# Shaping an antibody interface against GroES

A tyrosine on a loop of GroES, the bacterial co-chaperonin, meets several side chains of the antibody fragment followed here. Around it lie a patch of strands and a second loop rich in charged residues.

Target sequence: MMADKLNVTPLHDRVIVKPAPAEEKTSSGLIIPDTAKEKPQRGTVVAAGPGKKDEPVTVKEGDTVLYGKYAGTEIQIDGNDYLIMRESDILAIV

Starting design: VH: QVQLQQPGTELVNPGASLKMSCKTSGYTSIRSEIHWVKQTPGQGLEWIGAIDLKSGDISYSQKFKGKATLTTDTSSSTAYMQLSSLTSEDSAVYYCARPQSADQTYWGQGTSVTVSS VL: QIVLTQSPSSLAVSVGEKVTLSCKSSQSLFDLLELKNYLAWYQQKSGRSPKLLLHWASERASGVPDRFTGSGSGTDFTLTISSVKAEDLAVYYCQQHYDDLWTFGGGTKLEIK

Structure prediction before any mutation:
């Protein structure tokens, strides 16, 4: 999508995620432990930092990811709302 | 910055109902839950329930089912709580709160409700 | 339903003393998916709204002084104030938000002698 290019480059292990619309509900095949009480959230990576020395960020632009409900901080870029979080806040690539 | 505006004081008769507001400003589009908390005189915080301003999804504490009713007005970014069949036991301060991230929850200043005898 | 039990219910200390407050949960608050404890600590001064001090059991909220530290995991949690100041006069609550339901402990009232 041409609209997902950003003028913002995250630093280090920071990742910018666009949350999925509420109506996107698909089975991911991910096995969630019975003790996990909050449902993970789904979103698309729109920018990823370069990582640290010899530890590059593993997620890439375009990846669909799962993350915790309160992970990251809400930011607005060019009138659109995103979350900025650390890679460690991302639970899985799906 | 998210701000939650609540009326300061409500004086009501026993047996009546009271609908109180929590108007949020500095709205964010992703995290929109409003939680309600009762504090009785002295101290003690009791969770009443939560409502999502966007979806309208509601959760209630078991204790407050039948006592409290949560609603929203999405056009004005306002959450409401109605308390029914008021008694002196409902005299308390009622807070609304909005969790925004793990690091930040915004709180209203509280509505002091006094149920007269 | 998750029950949080705080102790002591109240205590009085002098400025500069170390204070340790306990919060025990009837169920584990450790989430195996996020690897986080869903426990927060709040400070409430008289006439004021609650203020978040710590989240995820041990992480200080923005602007919270270093003298406030949290520890524990699972069911047993501790708030420590390393050197109490007069401004720390307040009631301290632990709170869980596991599975979008909130529970508060009964509170610990901290008084300054």
């Amino acid at each position: 999508m041409m609209a997902d290019k950003l003028n913002v480059t995250p630093l280090h292990d920071r990742v910018i995620v666009k949350p999925a619309p509420a109506e996107e509900k698909t089975s991911s095949g991910l096995i969630i432990p019975d003790t996990a009480k909050e449902k993970p959230q789904r979103g698309t990576v729109v920018a990823a930092g370069p990582g640290k020395k010899d530890e590059p960020v593993t997620v890439k632009e375009g990846d669909t990811v799962l993350y915790g409900k309160y992970a990251g901080t809400e930011i607005q870029i060019d009138g659109n709302d995103y979350l900025i979080m650390r890679e460690s806040d991302i639970l899985a690539i799906v | 910055q998210v701000q939650l505006q609540q009326p300061g004081t409500e004086l009501v008769n026993p047996g009546a109902s009271l609908k109180m507001s929590c108007k949020t400003s500095g709205y964010t589009s992703i995290r929109s839950e409003i939680h309600w908390v009762k504090q009785t005189p002295g101290q003690g915080l009791e969770w009443i329930g939560a409502i999502d301003l966007k979806s309208g999804d509601i959760s209630y504490s078991q204790k407050f089912k039948g006592k409290a009713t949560l609603t929203t007005d999405t056009s004005s970014s306002t959450a409401y709580m109605q308390l029914s069949s008021l008694t002196s036991e409902d005299s308390a301060v009622y807070y609304c709160a909005r969790p925004q991230s793990a690091d930040q929850t915004y709180w209203g200043q509280g509505t002091s409700v006094t149920v007269s005898s | 339903q998750i029950v949080l039990t705080q102790s002591p219910s109240s205590l009085a200390v002098s400025v500069g003393e170390k204070v340790t407050l306990s919060c025990k949960s009837s169920q584990s608050l450790f989430d195996l998916l996020e690897l986080k404890n869903y426990l927060a600590w709040y400070q409430q001064k008289s006439g004021r709204s609650p203020k978040l001090l710590l989240h995820w059991a041990s992480e200080r909220a923005s602007g919270v002084p270093d003298r406030f530290t949290g520890s524990g995991s699972g069911t047993d949690f501790t708030l420590t104030i390393s050197s109490v100041k007069a401004e720390d006069l307040a009631v301290y609550y632990c709170q869980q938000h596991y599975d979008d339901l909130w529970t508060f402990g009964g509170g610990t009232k901290l008084e300054i002698k």

All structures and outcomes here come from computational prediction rather than measurement, so real binding may differ. Antibody residues are marked HC (heavy chain) or LC (light chain) and numbered sequentially along each chain; unmarked residues belong to GroES.

Initially, that tyrosine, Tyr70, touches HC Arg31, HC Glu33 and HC Pro99. Each round modifies the best design so far.

## Round 1: HC Pro99Phe and HC Ser101Val

In the third heavy-chain binding loop, HC Pro99 rests against Tyr70, while HC Ser101 grazes Tyr70 and Gly72. With both enlarged, the design is predicted to bind much more weakly and is dropped. No reliable bound structure emerges. Crowding near Tyr70 is plausible, but the round cannot separate the changes.

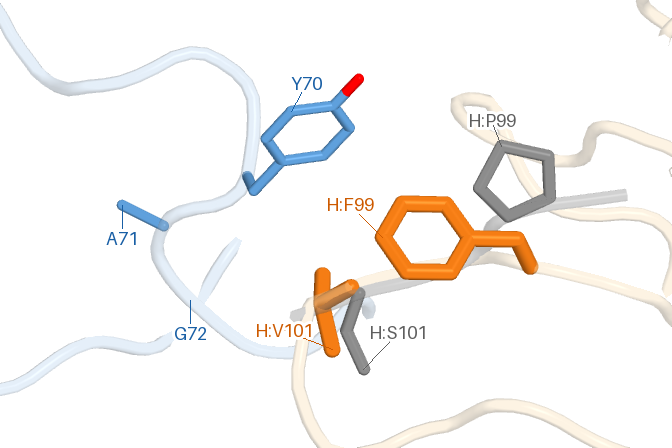
HC Pro99Phe and HC Ser101Val, with old side chains gray, new ones orange, and target Tyr70, Ala71 and Gly72 blue. Dashes in these pictures mark polar contacts in a single prediction; the text counts only contacts that most of the models share.

## Round 2: HC Ile30Phe and HC Arg31Lys

In the first heavy-chain loop, HC Ile30 nestles among Pro19, Glu74, Asp81, Tyr82 and Leu83. HC Arg31 hydrogen-bonds to the backbone of Lys69, Ala71 and Gly72 and lies against Tyr70 and Leu83.

The pair underperforms in silico and is set aside, its placement uncertain. Phenylalanine may be too bulky, and lysine lacks arginine's broad array of hydrogen-bond donors.

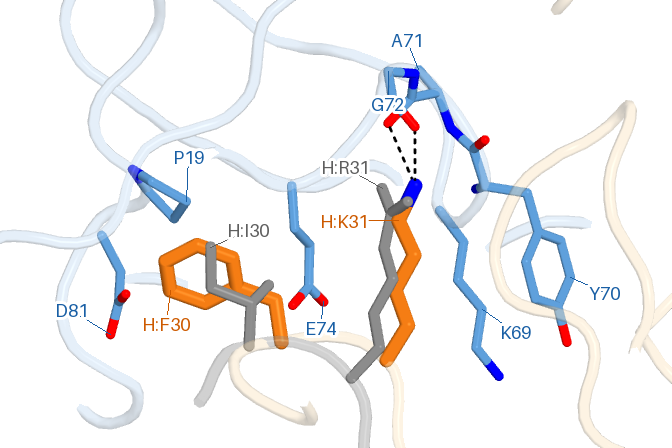
HC Ile30Phe and HC Arg31Lys with target Pro19, Lys69 through Gly72, Glu74 and Asp81.

## Round 3: HC Arg31Met and LC Leu32Phe

Methionine replaces the backbone-binding arginine, and phenylalanine replaces LC Leu32, which brushes Thr35. Predicted binding is weaker, and neither change is kept. There is no dependable structure to inspect. Methionine cannot supply arginine's hydrogen bonds, though the light-chain change could also contribute.

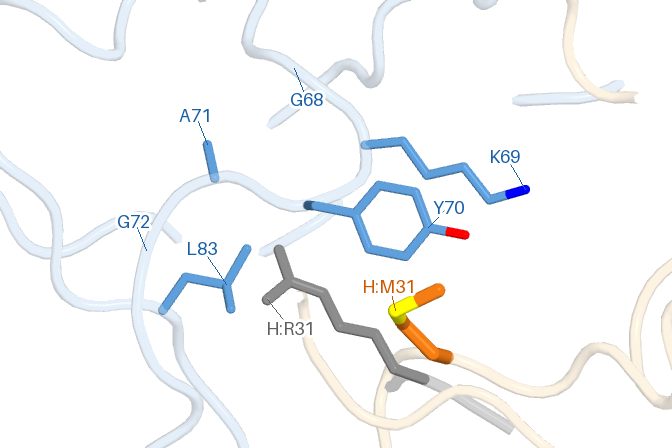
HC Arg31Met beside target Gly68 through Gly72 and Leu83.

## Round 4: HC Ile30Arg

HC Ile30, seated on the strands around Pro19 and Leu83, now changes alone. The variant underperforms badly in silico and is discarded. Its position on GroES is unresolved, but a long, charged side chain probably suits this patch poorly, despite the nearby acidic Glu74 and Asp81.

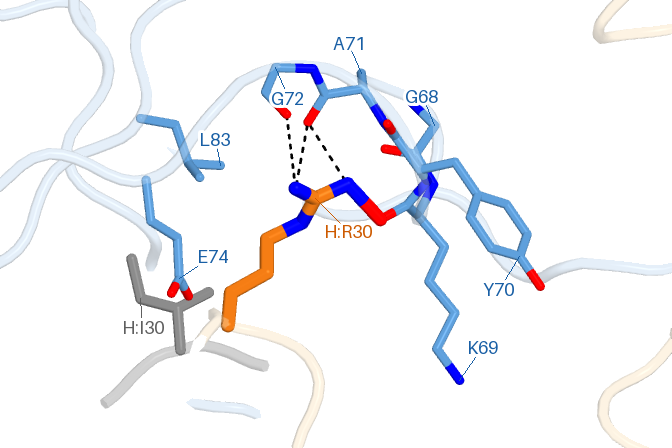
HC Ile30Arg with target residues including Tyr70, Glu74 and Leu83.

## Round 5: HC Ser101Val

The serine skimming Tyr70 and Gly72 becomes valine, this time with HC Pro99 intact. The design is predicted to bind more weakly and is not retained. No clear binding arrangement appears; the loop may need something small or polar here. The larger loss in round 1 suggests that replacing the proline adds its own cost.

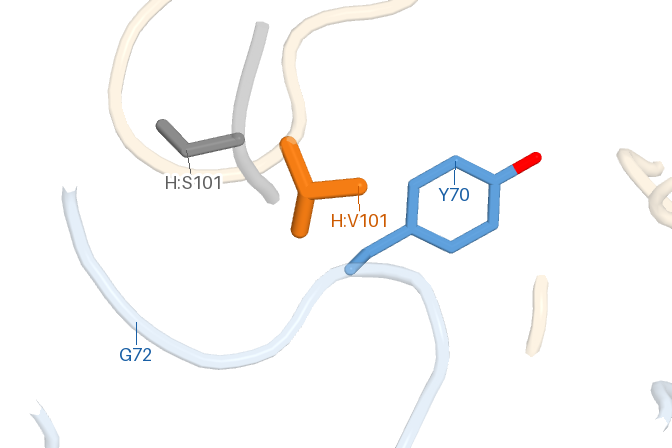
HC Ser101Val near target Tyr70 and Gly72.

## Round 6: LC Glu34Asn and LC Asp99Glu

LC Glu34, in the first light-chain loop, touches Leu91; LC Asp99, in the third, touches Lys37. Predicted binding is essentially unchanged, so the starting design stays. Both replacements preserve those contacts, perhaps explaining the tolerance, although LC Tyr98 loses its hydrogen bond to the Thr35 backbone.

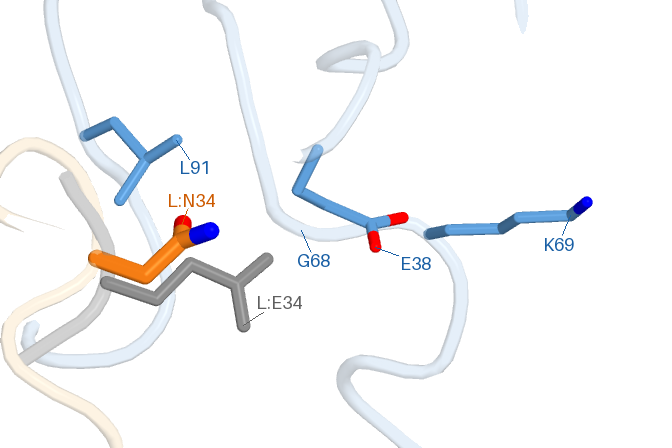
LC Glu34Asn with target Glu38, Gly68, Lys69 and Leu91.

## Round 7: HC Ala102Val

HC Ala102, in the third heavy-chain loop, only just reaches Tyr70. Valine outperforms it in silico, giving a new best design so far.

The valine presses against Tyr70, and their backbones form a hydrogen bond. Elsewhere, LC Asp31 gains contact with Ala36. A little more nonpolar bulk probably fills space beside the tyrosine and steadies the backbone pairing.

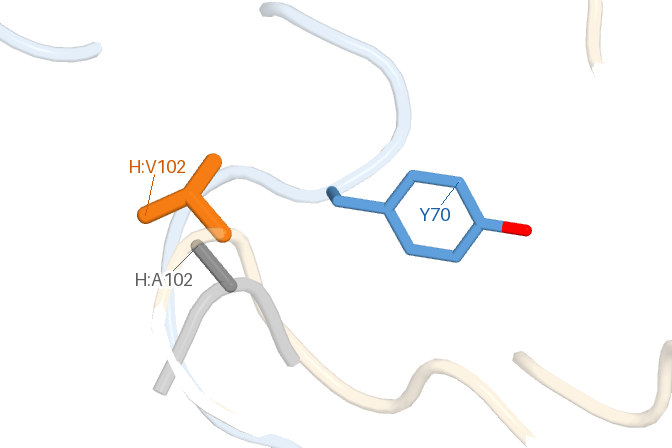
HC Ala102Val beside target Tyr70.

## Round 8: HC Arg31Ile and LC Ser28Asn

HC Arg31 now hydrogen-bonds along the backbone from Lys69 through Gly72, whereas LC Ser28 has no lasting target contact. Changing both gives much weaker predicted binding, and the pair is rejected. Without a trustworthy structure, losing arginine's bonds is the likely cause, though not an isolated one.

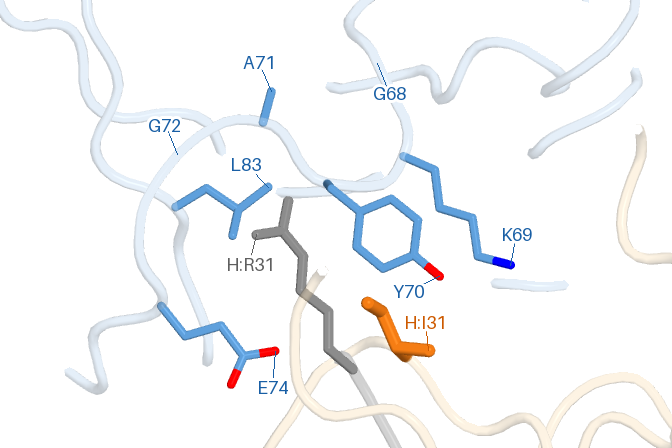
HC Arg31Ile with target Gly68 through Gly72, Glu74 and Leu83.

## Round 9: HC Ile30Val

This change trims one carbon from HC Ile30, which lies against Pro19, Leu83 and their neighbors. The design is predicted to bind far more weakly, so isoleucine stays. The complex cannot be modelled with confidence. Since valine is also nonpolar and branched, the patch seems to demand a particular size and shape.

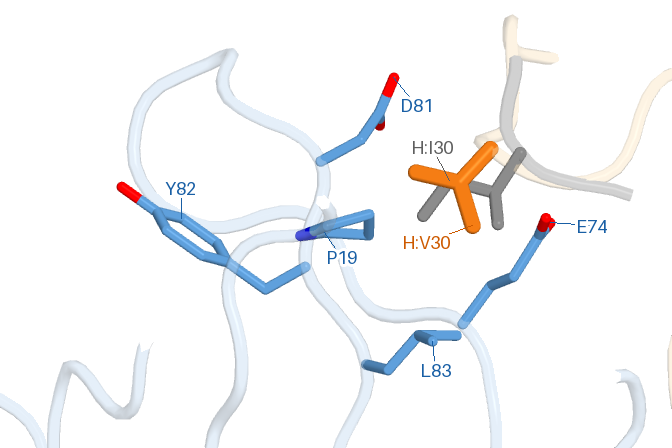
HC Ile30Val among target Pro19, Glu74, Asp81, Tyr82 and Leu83.

## Round 10: LC Tyr38Phe and LC Asp99Asn

LC Tyr38, against Glu38, loses its hydroxyl, and LC Asp99, against Lys37, loses its charge. Together they outperform the best design so far in silico, and both carry forward.

Each keeps its partner, while LC Asp31 loses contact with Ala36, so the contacts do not explain the gain. Less negative charge near Glu38 might help.

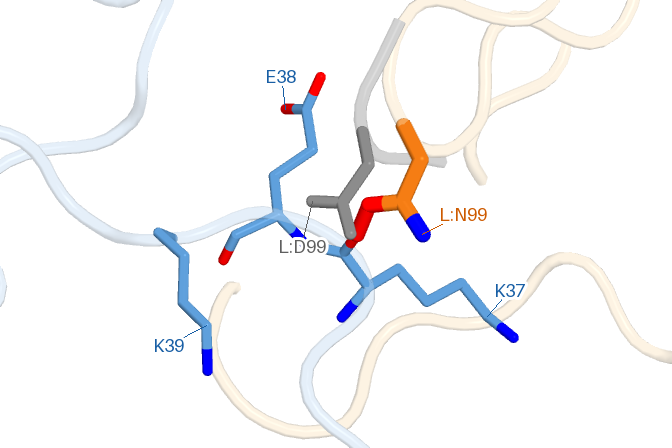
LC Asp99Asn near target Lys37, Glu38 and Lys39.

## Round 11: LC Asp100Thr

In the third light-chain loop, LC Asp100 forms a salt bridge with Lys69 but sits near the like-charged Glu38. With threonine, the design is predicted to bind more tightly, and the change is kept.

Threonine hydrogen-bonds to both Glu38 and Lys69, probably relieving repulsion while preserving a polar link. LC Gln1 and LC Ile2 now reach Asp34 and Thr35, respectively, while LC Phe38 and LC Asn99 lose their packing. Glu38 also exchanges one acidic neighbor, LC Glu34, for another, HC Glu33.

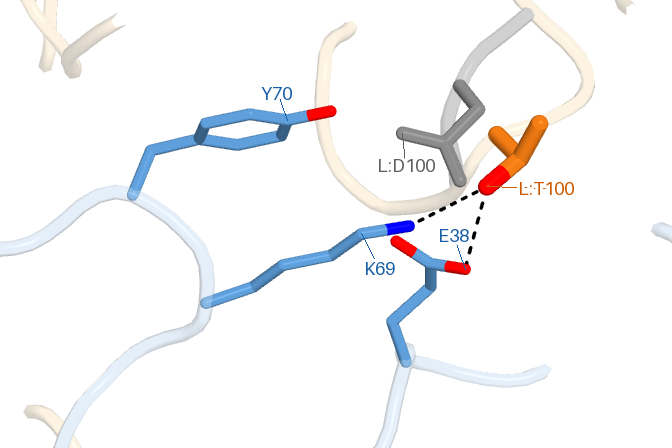
LC Asp100Thr with target Glu38, Lys69 and Tyr70.

## Round 12: HC Pro99Glu

Glutamate replaces the proline resting on Tyr70. Predicted binding weakens sharply, and proline remains. No convincing complex forms in the model. Proline's compact, rigid ring may both fit the tyrosine and shape the loop, a role neither glutamate nor phenylalanine would reproduce.

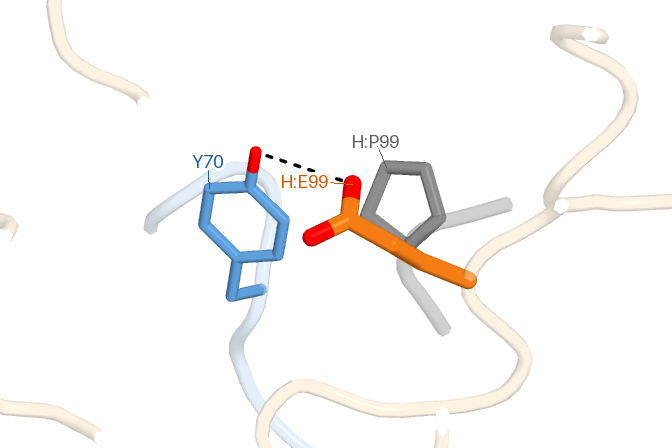
HC Pro99Glu beside target Tyr70.

## Round 13: LC Asp31Asn and LC Glu34Thr

By now LC Asp31 leans on Lys37, and LC Glu34 forms a salt bridge with that lysine while touching Leu91. The neutralized pair underperforms heavily in silico and is dropped.

Both replacements make only glancing contact. LC Phe38 regains Glu38, but LC Gln1 and LC Ile2 let go. The lost salt bridge may matter: it is absent in round 6, when replacing LC Glu34 is tolerated.

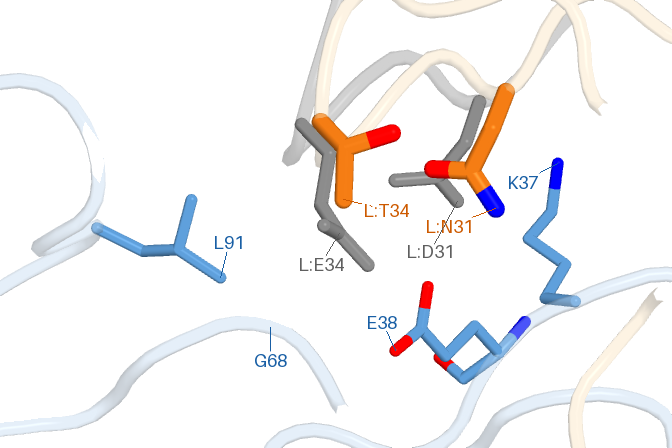
LC Asp31Asn and LC Glu34Thr with target Lys37, Glu38, Gly68 and Leu91.

## Round 14: HC Pro99Phe and HC Val102Ile

Both original residues sit against Tyr70, with HC Val102 also bonding to its backbone. Enlarging them yields much weaker predicted binding, so neither change survives.

Phenylalanine still contacts Tyr70, but isoleucine hardly does, and the backbone bond disappears. HC Arg31 also loses its hold on Tyr70. New contacts, from HC Gln104 to Thr73 and Glu74 and from LC Asn99 to Tyr70, apparently cannot offset a disturbed fit around the tyrosine.

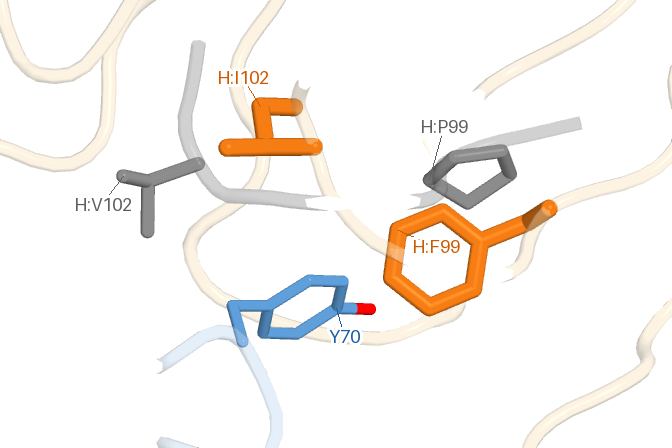
HC Pro99Phe and HC Val102Ile with target Tyr70.

## Round 15: HC Thr28Gly and LC Leu101Phe

HC Thr28 hydrogen-bonds to Glu74, and LC Leu101 lies against Asp34. The changed design is predicted to bind more tightly and becomes the best design so far.

Glycine gives up that bond, but neighboring HC Ser29 gains a backbone hydrogen bond to Asp81. Phenylalanine keeps the Asp34 contact. Glycine's flexibility may let its loop settle, or the aromatic ring may fit better; either could account for the gain.

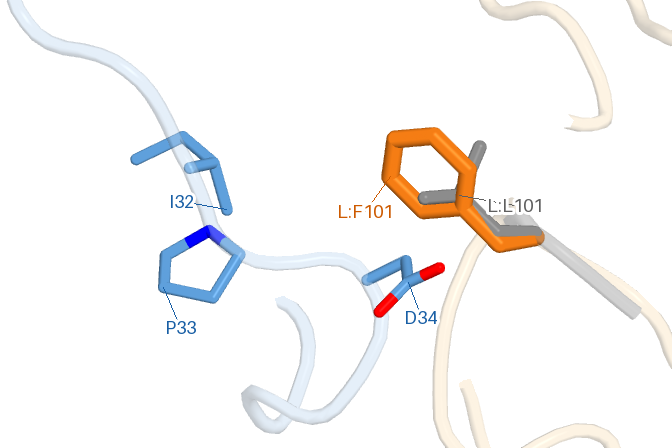
LC Leu101Phe beside target Ile32, Pro33 and Asp34.

## Round 16: LC Phe38Val

LC Phe38, in the first light-chain loop, now rests on Lys37. Valine underperforms in silico and is not adopted. It makes no stable target contact, and LC Ile2 and LC Gln27 lose Thr35. The shorter side chain probably leaves this target loop less well supported.

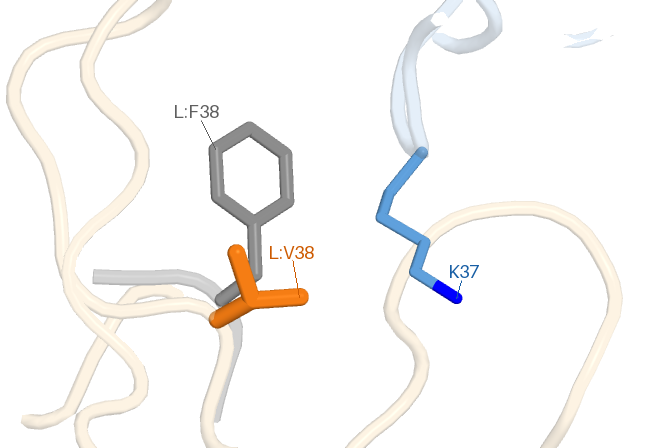
LC Phe38Val near target Lys37.

## The resulting design

The overall best comes from round 15 and is predicted to bind much more tightly than the start. It carries HC Thr28Gly, HC Ala102Val, LC Tyr38Phe, LC Asp99Asn, LC Asp100Thr and LC Leu101Phe.

Final sequence: VH: QVQLQQPGTELVNPGASLKMSCKTSGYGSIRSEIHWVKQTPGQGLEWIGAIDLKSGDISYSQKFKGKATLTTDTSSSTAYMQLSSLTSEDSAVYYCARPQSVDQTYWGQGTSVTVSS VL: QIVLTQSPSSLAVSVGEKVTLSCKSSQSLFDLLELKNFLAWYQQKSGRSPKLLLHWASERASGVPDRFTGSGSGTDFTLTISSVKAEDLAVYYCQQHYNTFWTFGGGTKLEIK

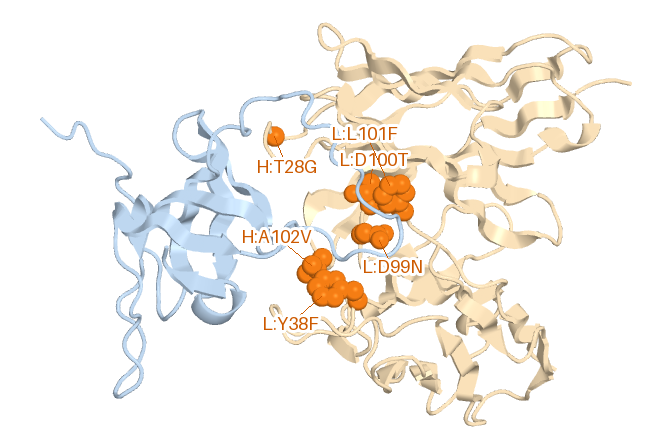
The final complex, with GroES pale blue, the antibody pale orange and changed side chains as orange spheres.

## What GroES wants from a binder

The predictions favor compact nonpolar residues around Tyr70, namely HC Pro99 and HC Val102, and a closely fitted HC Ile30 on the strands. They also favor keeping HC Arg31 bonded to the backbone from Lys69 through Gly72, although it is never changed alone.

Between Glu38 and Lys69, a neutral hydrogen-bonding residue, LC Thr100, is preferred. Lys37 appears to suit the ring of LC Phe38 and the acidic pair LC Asp31 and LC Glu34. Support for HC Gly28, LC Asn99 and LC Phe101 comes only from paired changes.

The predictions argue against shortening or charging HC Ile30, replacing HC Pro99, putting valine in place of HC Ser101 or LC Phe38, and neutralizing both acids beside Lys37.